Binder design review: a minibinder for a DUF6275 family protein

Target, a DUF6275 family protein from Micrococcaceae (possibly one domain of it): MSEQDADQFLRKAKDAVITVEYPHHQFIPNELYVVWFCKALGNWKALVSTDVWDGAYWEVTYNGAKQEAYVDTYKKLSNVCIPDRT

Starting design, a 92-residue minibinder: VSERDLERLTRAMRRFARRWRARLRRRRLDRDRWAFTLRLEGGDEDDDILLILDYGAPRPDFDDDEPPRSAADRPNYVGQALRFVRDELRAA

This is the structural model for those sequences.
């Protein structure tokens, strides 16, 4: 698979995230990046993240046999500091 | 992504190549991205396993205004990618 073919799939992963988050967050492709991508036979998976929404990322999984994609959304709900006693 | 993560992934991909009688190629795509290709025995380019890793991609692990969490709290994306490869090879 060529590098240009890979870029096609990376864009598909970003588009899936854009679709799932619309209209609550209206991402453009340049706001998203693919942390890792893997294609095996007819299936592929990507982890998509962003710099404009700290603590959010998505796993996009494509099943070639069913010709459908699944988007798992992960969002940080809280971050609490608990310091040591001293 | 650290050099340690790249080394870990490379070693794991070499183990997969040996187990599945595949030829491994590692290529740098650009400053921040790496590609791993497994050419399966008897397969053609359409059957290749391809993994792309963005070496310089930021990780969603904490807010800038809060203390950083420990390294153990960061997503294990290398392990996620390896698990996907393993599952697909076993299904084939």

The site centres on the target strand running from Tyr33 to Ala40. The binder's third strand pairs with it, backbone to backbone, while the binder's second helix covers target Trp36, Cys38 and the neighbouring Asn43 to Lys45. All structures and binding outcomes here are computed; none is measured.

The first candidate, Ala81Arg, has lower predicted affinity than the starting design, which remains the parent sequence. Alanine in the second helix rests against target Trp36. Arginine also reaches Cys38, but binder Gln80 loses its packing against Trp36, suggesting that a long, charged side chain crowds this spot.

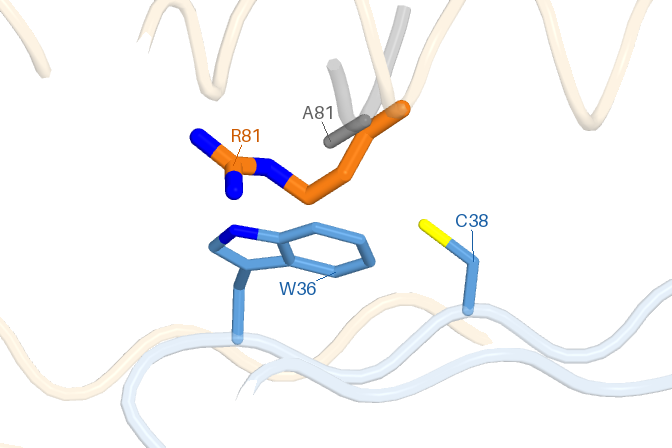
Ala81Arg beside target Trp36 and Cys38, with the old side chain gray, the new one orange and target residues blue. The close-ups each come from a single predicted structure, whose polar contacts are dashed; the text counts only contacts that most of the models share.

With Leu51Lys, computed binding goes down sharply. This third-strand leucine lies against target Cys38, whereas the lysine version cannot be placed reliably on the target. The likely cost is burying a charge against a nonpolar surface.

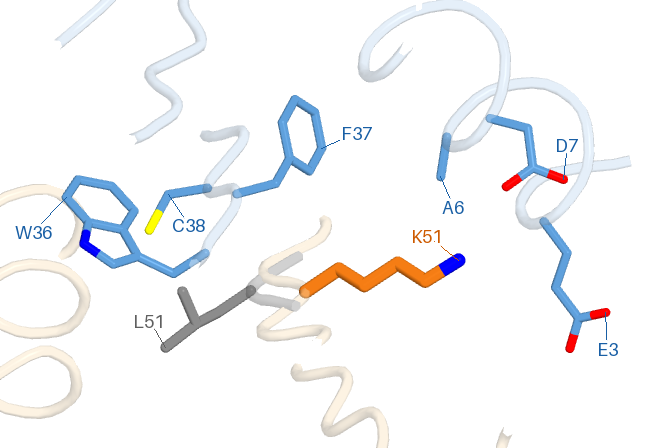
Leu51Lys with target Trp36, Phe37 and Cys38.

Glu66Tyr is predicted to be neutral. The loop glutamate has no consistent partner, and tyrosine adds a contact with target Asn79 without evident benefit.

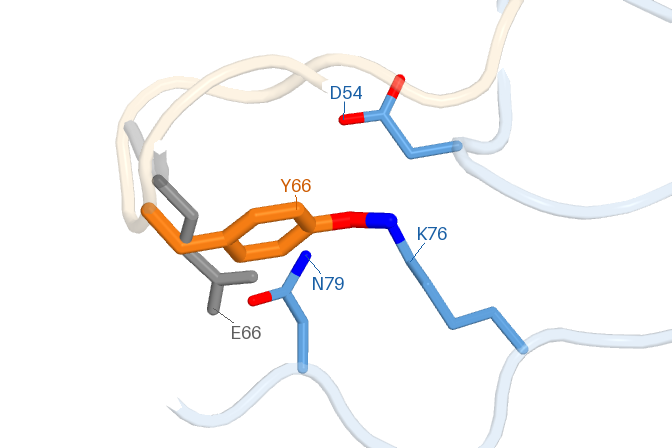
Glu66Tyr with target Asp54, Lys76 and Asn79.

Leu53Ala is predicted to be tolerated. Both side chains only graze target Val35 and Trp36 from the third strand, so leucine apparently has little to lose here.

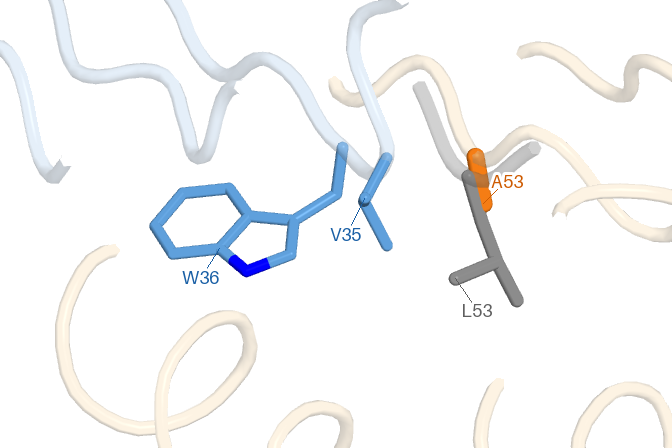
Leu53Ala with target Val35 and Trp36.

Predicted binding is weaker for Ile52Ala/Arg59Gln/Phe84Val, and the binder shifts. Ala52 retains the backbone pairing and side-chain contact with target Phe37, while Gln59 gives up a faint contact with Tyr33. In the helix, Phe84 spans target Cys38, Asn43, Trp44 and Lys45; valine meets Trp36 but loses Asn43 and Trp44. Reduced nonpolar coverage is a plausible cause, though no single substitution can be blamed.

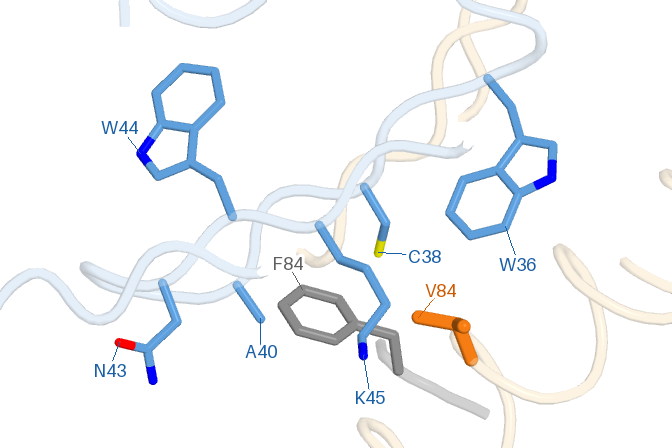
Phe84Val with target Trp36, Cys38, Asn43, Trp44 and Lys45.

Glu45Asp/Leu50Gln/Asp64Ser is predicted to be damaging. The shorter Asp45 loses the loop's hydrogen bond and packing with target Met1. Gln50 keeps its contact with Met1 and backbone bond to Lys39, but loses Phe37. Neither residue at position 64 engages the target consistently, so the other two changes are likelier causes.

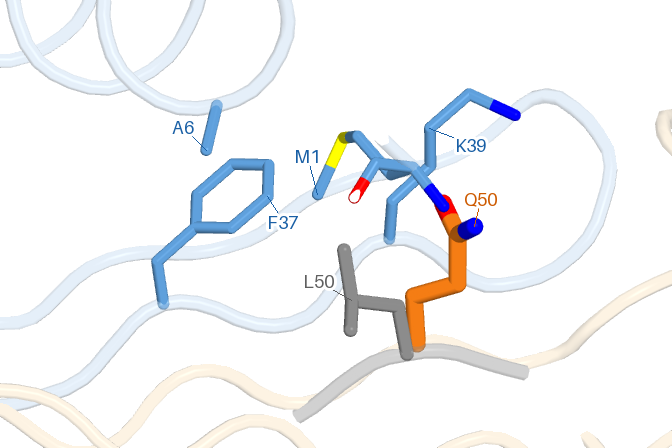
Leu50Gln with target Met1, Phe37 and Lys39.

Tyr77Phe leaves predicted affinity about the same. Without its hydroxyl, this helix residue trades target Val35 and Trp36 for Leu47, apparently an even exchange.

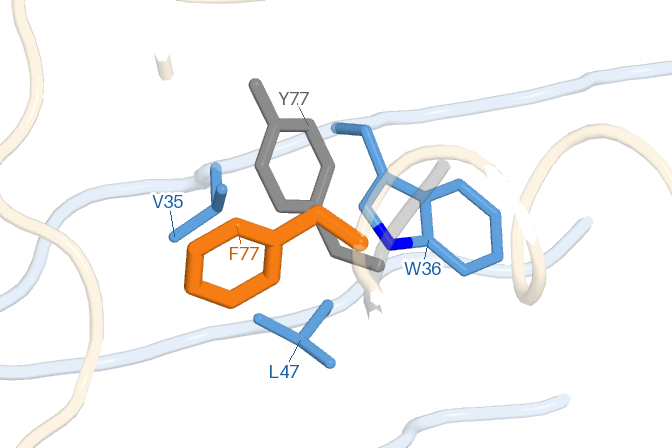
Tyr77Phe with target Val35, Trp36 and Leu47.

Computed binding also holds steady with Pro58Gly. The loop proline contacts target Tyr33 and Asp51, and its backbone hydrogen-bonds to Tyr33. Glycine merely brushes both, and binder Ala57 loses Tyr33 too, so these contacts seem dispensable in this parent sequence.

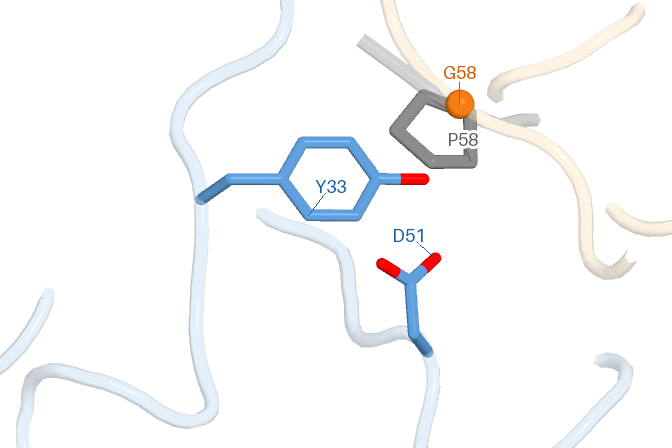
Pro58Gly with target Tyr33 and Asp51.

Leu29Phe/Leu51Lys/Pro75Gly is predicted to be strongly deleterious. Originally Leu29, in the first strand, meets target Glu3, Leu51 meets Cys38, and the loop residue Pro75 skims Tyr57. The new arrangement is too uncertain to interpret. Lys51 alone produces a similar result, so the other substitutions need not be harmful.

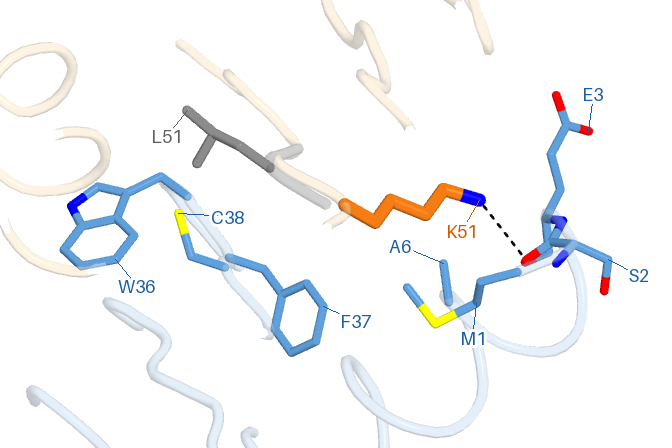
Leu51Lys with target Glu3, Trp36, Phe37 and Cys38.

For Leu50Glu/Leu51Phe/Glu66Lys, computed binding goes up, and this candidate becomes the parent sequence. Glu50 gives up target Phe37 but adds a hydrogen bond to the Met1 backbone, keeping the pairing with Lys39. Phe51 offers Cys38 a broader nonpolar face than leucine does, and binder Val85 now touches Cys38 too. Lys66, like the glutamate before it, has no regular partner. This candidate alone cannot apportion the gain.

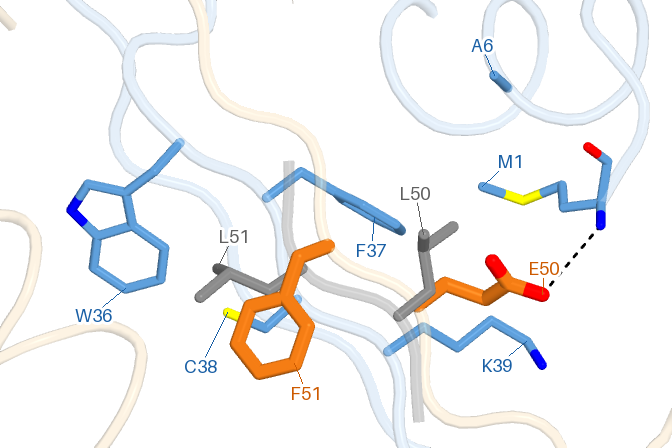
Leu50Glu and Leu51Phe with target Met1, Phe37, Cys38 and Lys39.

The reversion Phe51Leu lowers predicted affinity. Leucine still touches target Cys38, but binder Val85 loses that residue and binder Ile52 loses target Leu10. This isolates a contribution from Phe51, perhaps because its ring seats the strand and helix better. Phenylalanine stays.

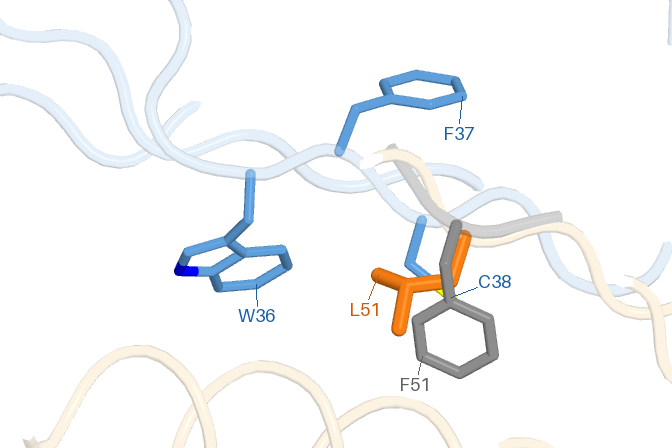
Phe51Leu with target Trp36, Phe37 and Cys38.

Predicted binding is much weaker with Thr37Ala/Asp63Glu/Phe84Met. Binder position 37, in the second strand, makes no lasting target contact either way. In this parent sequence, the loop residue Asp63 forms a salt bridge with target Lys76 and a hydrogen bond with Asn79; glutamate loses both. Met84 keeps target Cys38, Trp44 and Lys45 but loses Asn43. Either loss could matter, as could an effect of Ala37 on the binder's fold.

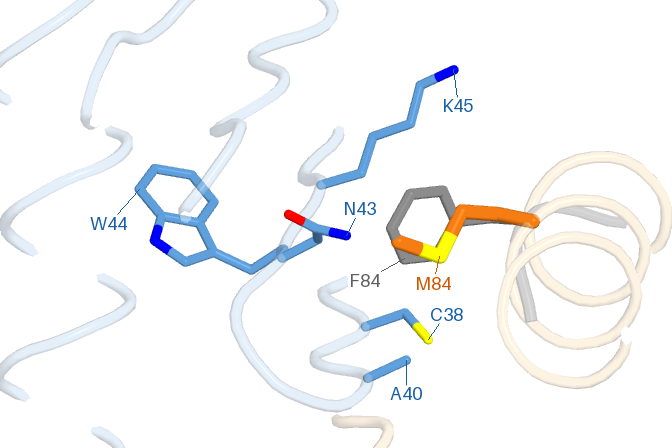
Phe84Met with target Cys38, Asn43, Trp44 and Lys45.

Ala81His is predicted to be very damaging. Histidine touches target Trp36 just as alanine does, so the contacts alone do not explain the drop. Together with the arginine result, it suggests that larger, polar side chains fit poorly beneath this part of the helix.

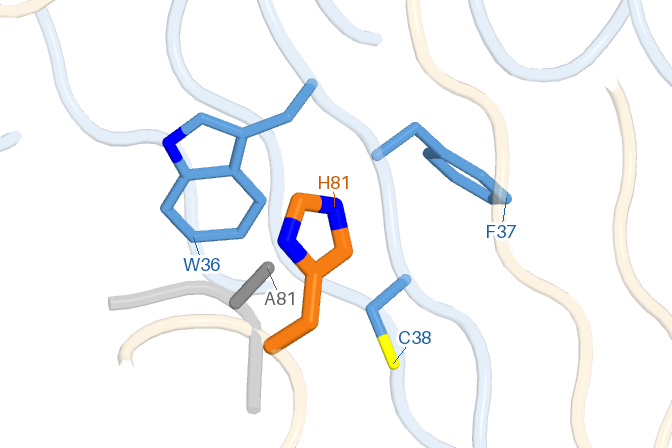
Ala81His with target Trp36, Phe37 and Cys38.

Phe84Glu makes predicted affinity far lower. Glutamate gains a salt bridge with target Lys45 and a contact with Trp36, but abandons Cys38, Asn43 and Trp44. The charge pair seems a poor substitute for a broad aromatic cover, a reading consistent with the valine and methionine candidates.

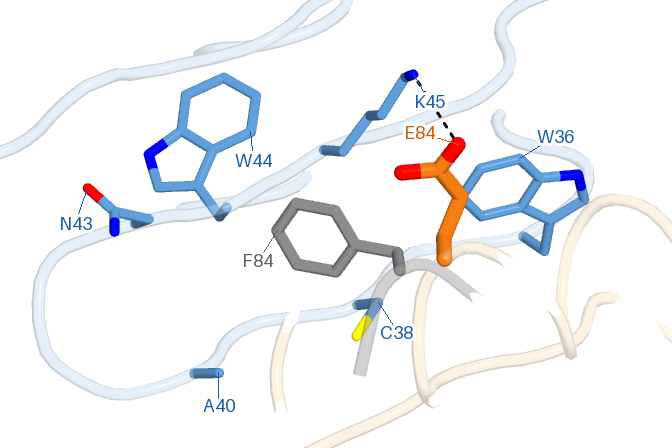
Phe84Glu with target Trp36, Cys38, Asn43, Trp44 and Lys45.

Leu53Tyr is predicted to be beneficial and is carried into the parent sequence. Leucine by now rests against target Trp36, and tyrosine presents an aromatic ring to it instead. Binder Asp54 regains contact with target Val35 and binder Ala81 reaches Cys38, although binder Arg33 loses its salt bridge with target Asp7. Since alanine is tolerated here in the starting design, the ring probably adds packing that neither smaller residue supplies.

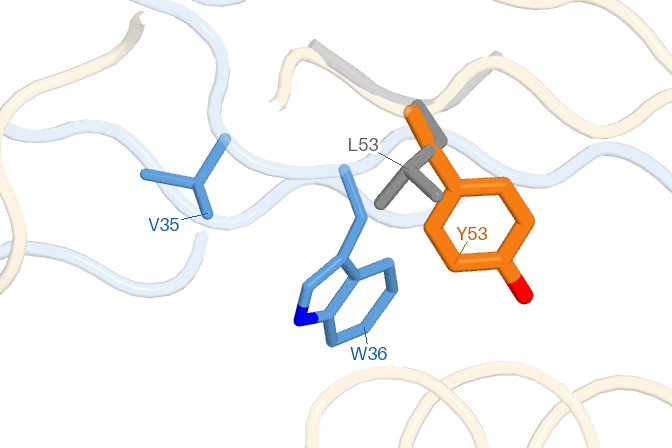
Leu53Tyr with target Val35 and Trp36.

Tyr77Pro brings no appreciable change in computed binding, and tyrosine is kept. Proline retains target Trp36 but loses Val35 and Leu47, while binder Pro60 picks up Leu47. As with phenylalanine, the exact contacts at this position seem to matter little.

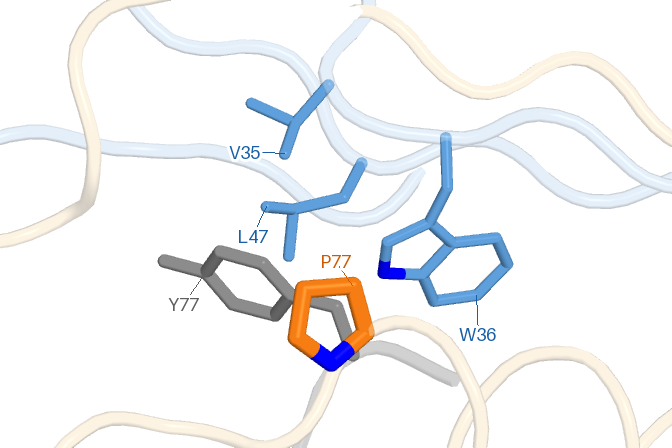
Tyr77Pro with target Val35, Trp36 and Leu47.

With Phe51Leu/Asp54Asn/Pro58Gly, predicted binding is far weaker and the binder moves. Leu51 touches target Trp36 as well as Cys38, and Asn54 preserves the backbone pairing with Val35. Gly58 loses proline's packing against target Tyr33, Thr50 and Asp51, and its backbone bond moves from Ser49 to Tyr33. Binder Ile52 also loses its packing against target Leu10 and Phe37. The earlier reversion makes Leu51 a likely contributor, but the shares of the other two are unresolved.

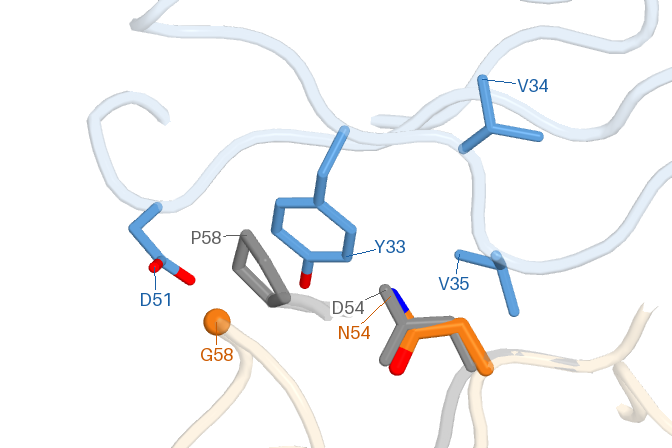
Pro58Gly and Asp54Asn with target Tyr33, Val35 and Asp51, with the old binder laid onto the new pose.

The best design carries Leu50Glu/Leu51Phe/Leu53Tyr/Glu66Lys. Its modelled interface is confident, and its predicted binding is much stronger than that of the starting design.

Final sequence: VSERDLERLTRAMRRFARRWRARLRRRRLDRDRWAFTLRLEGGDEDDDIEFIYDYGAPRPDFDDDKPPRSAADRPNYVGQALRFVRDELRAA

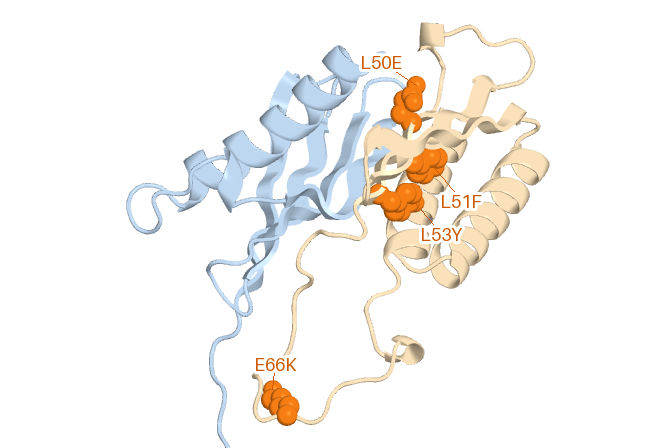
The whole final complex, with the target pale blue, the binder pale orange and side chains that differ from the start as orange spheres.

The predictions favor a binder that pairs its backbone with target Val35, Phe37 and Lys39, here through positions 54, 52 and 50, and covers Trp36 and Cys38 with largely nonpolar side chains. They favor aromatic rings at three binder positions: Phe51 against Cys38, Tyr53 against Trp36, and Phe84 across Cys38 and Asn43 to Lys45. Position 81 does best as a small alanine. Glu50 suits the Met1 end of the site, though its own contribution is not isolated. Binder positions 66 and 77 appear permissive, and Pro58 is dispensable at least in the starting design. The predictions argue against lysine at 51, arginine or histidine at 81, and exchanging the ring at 84 for a salt bridge.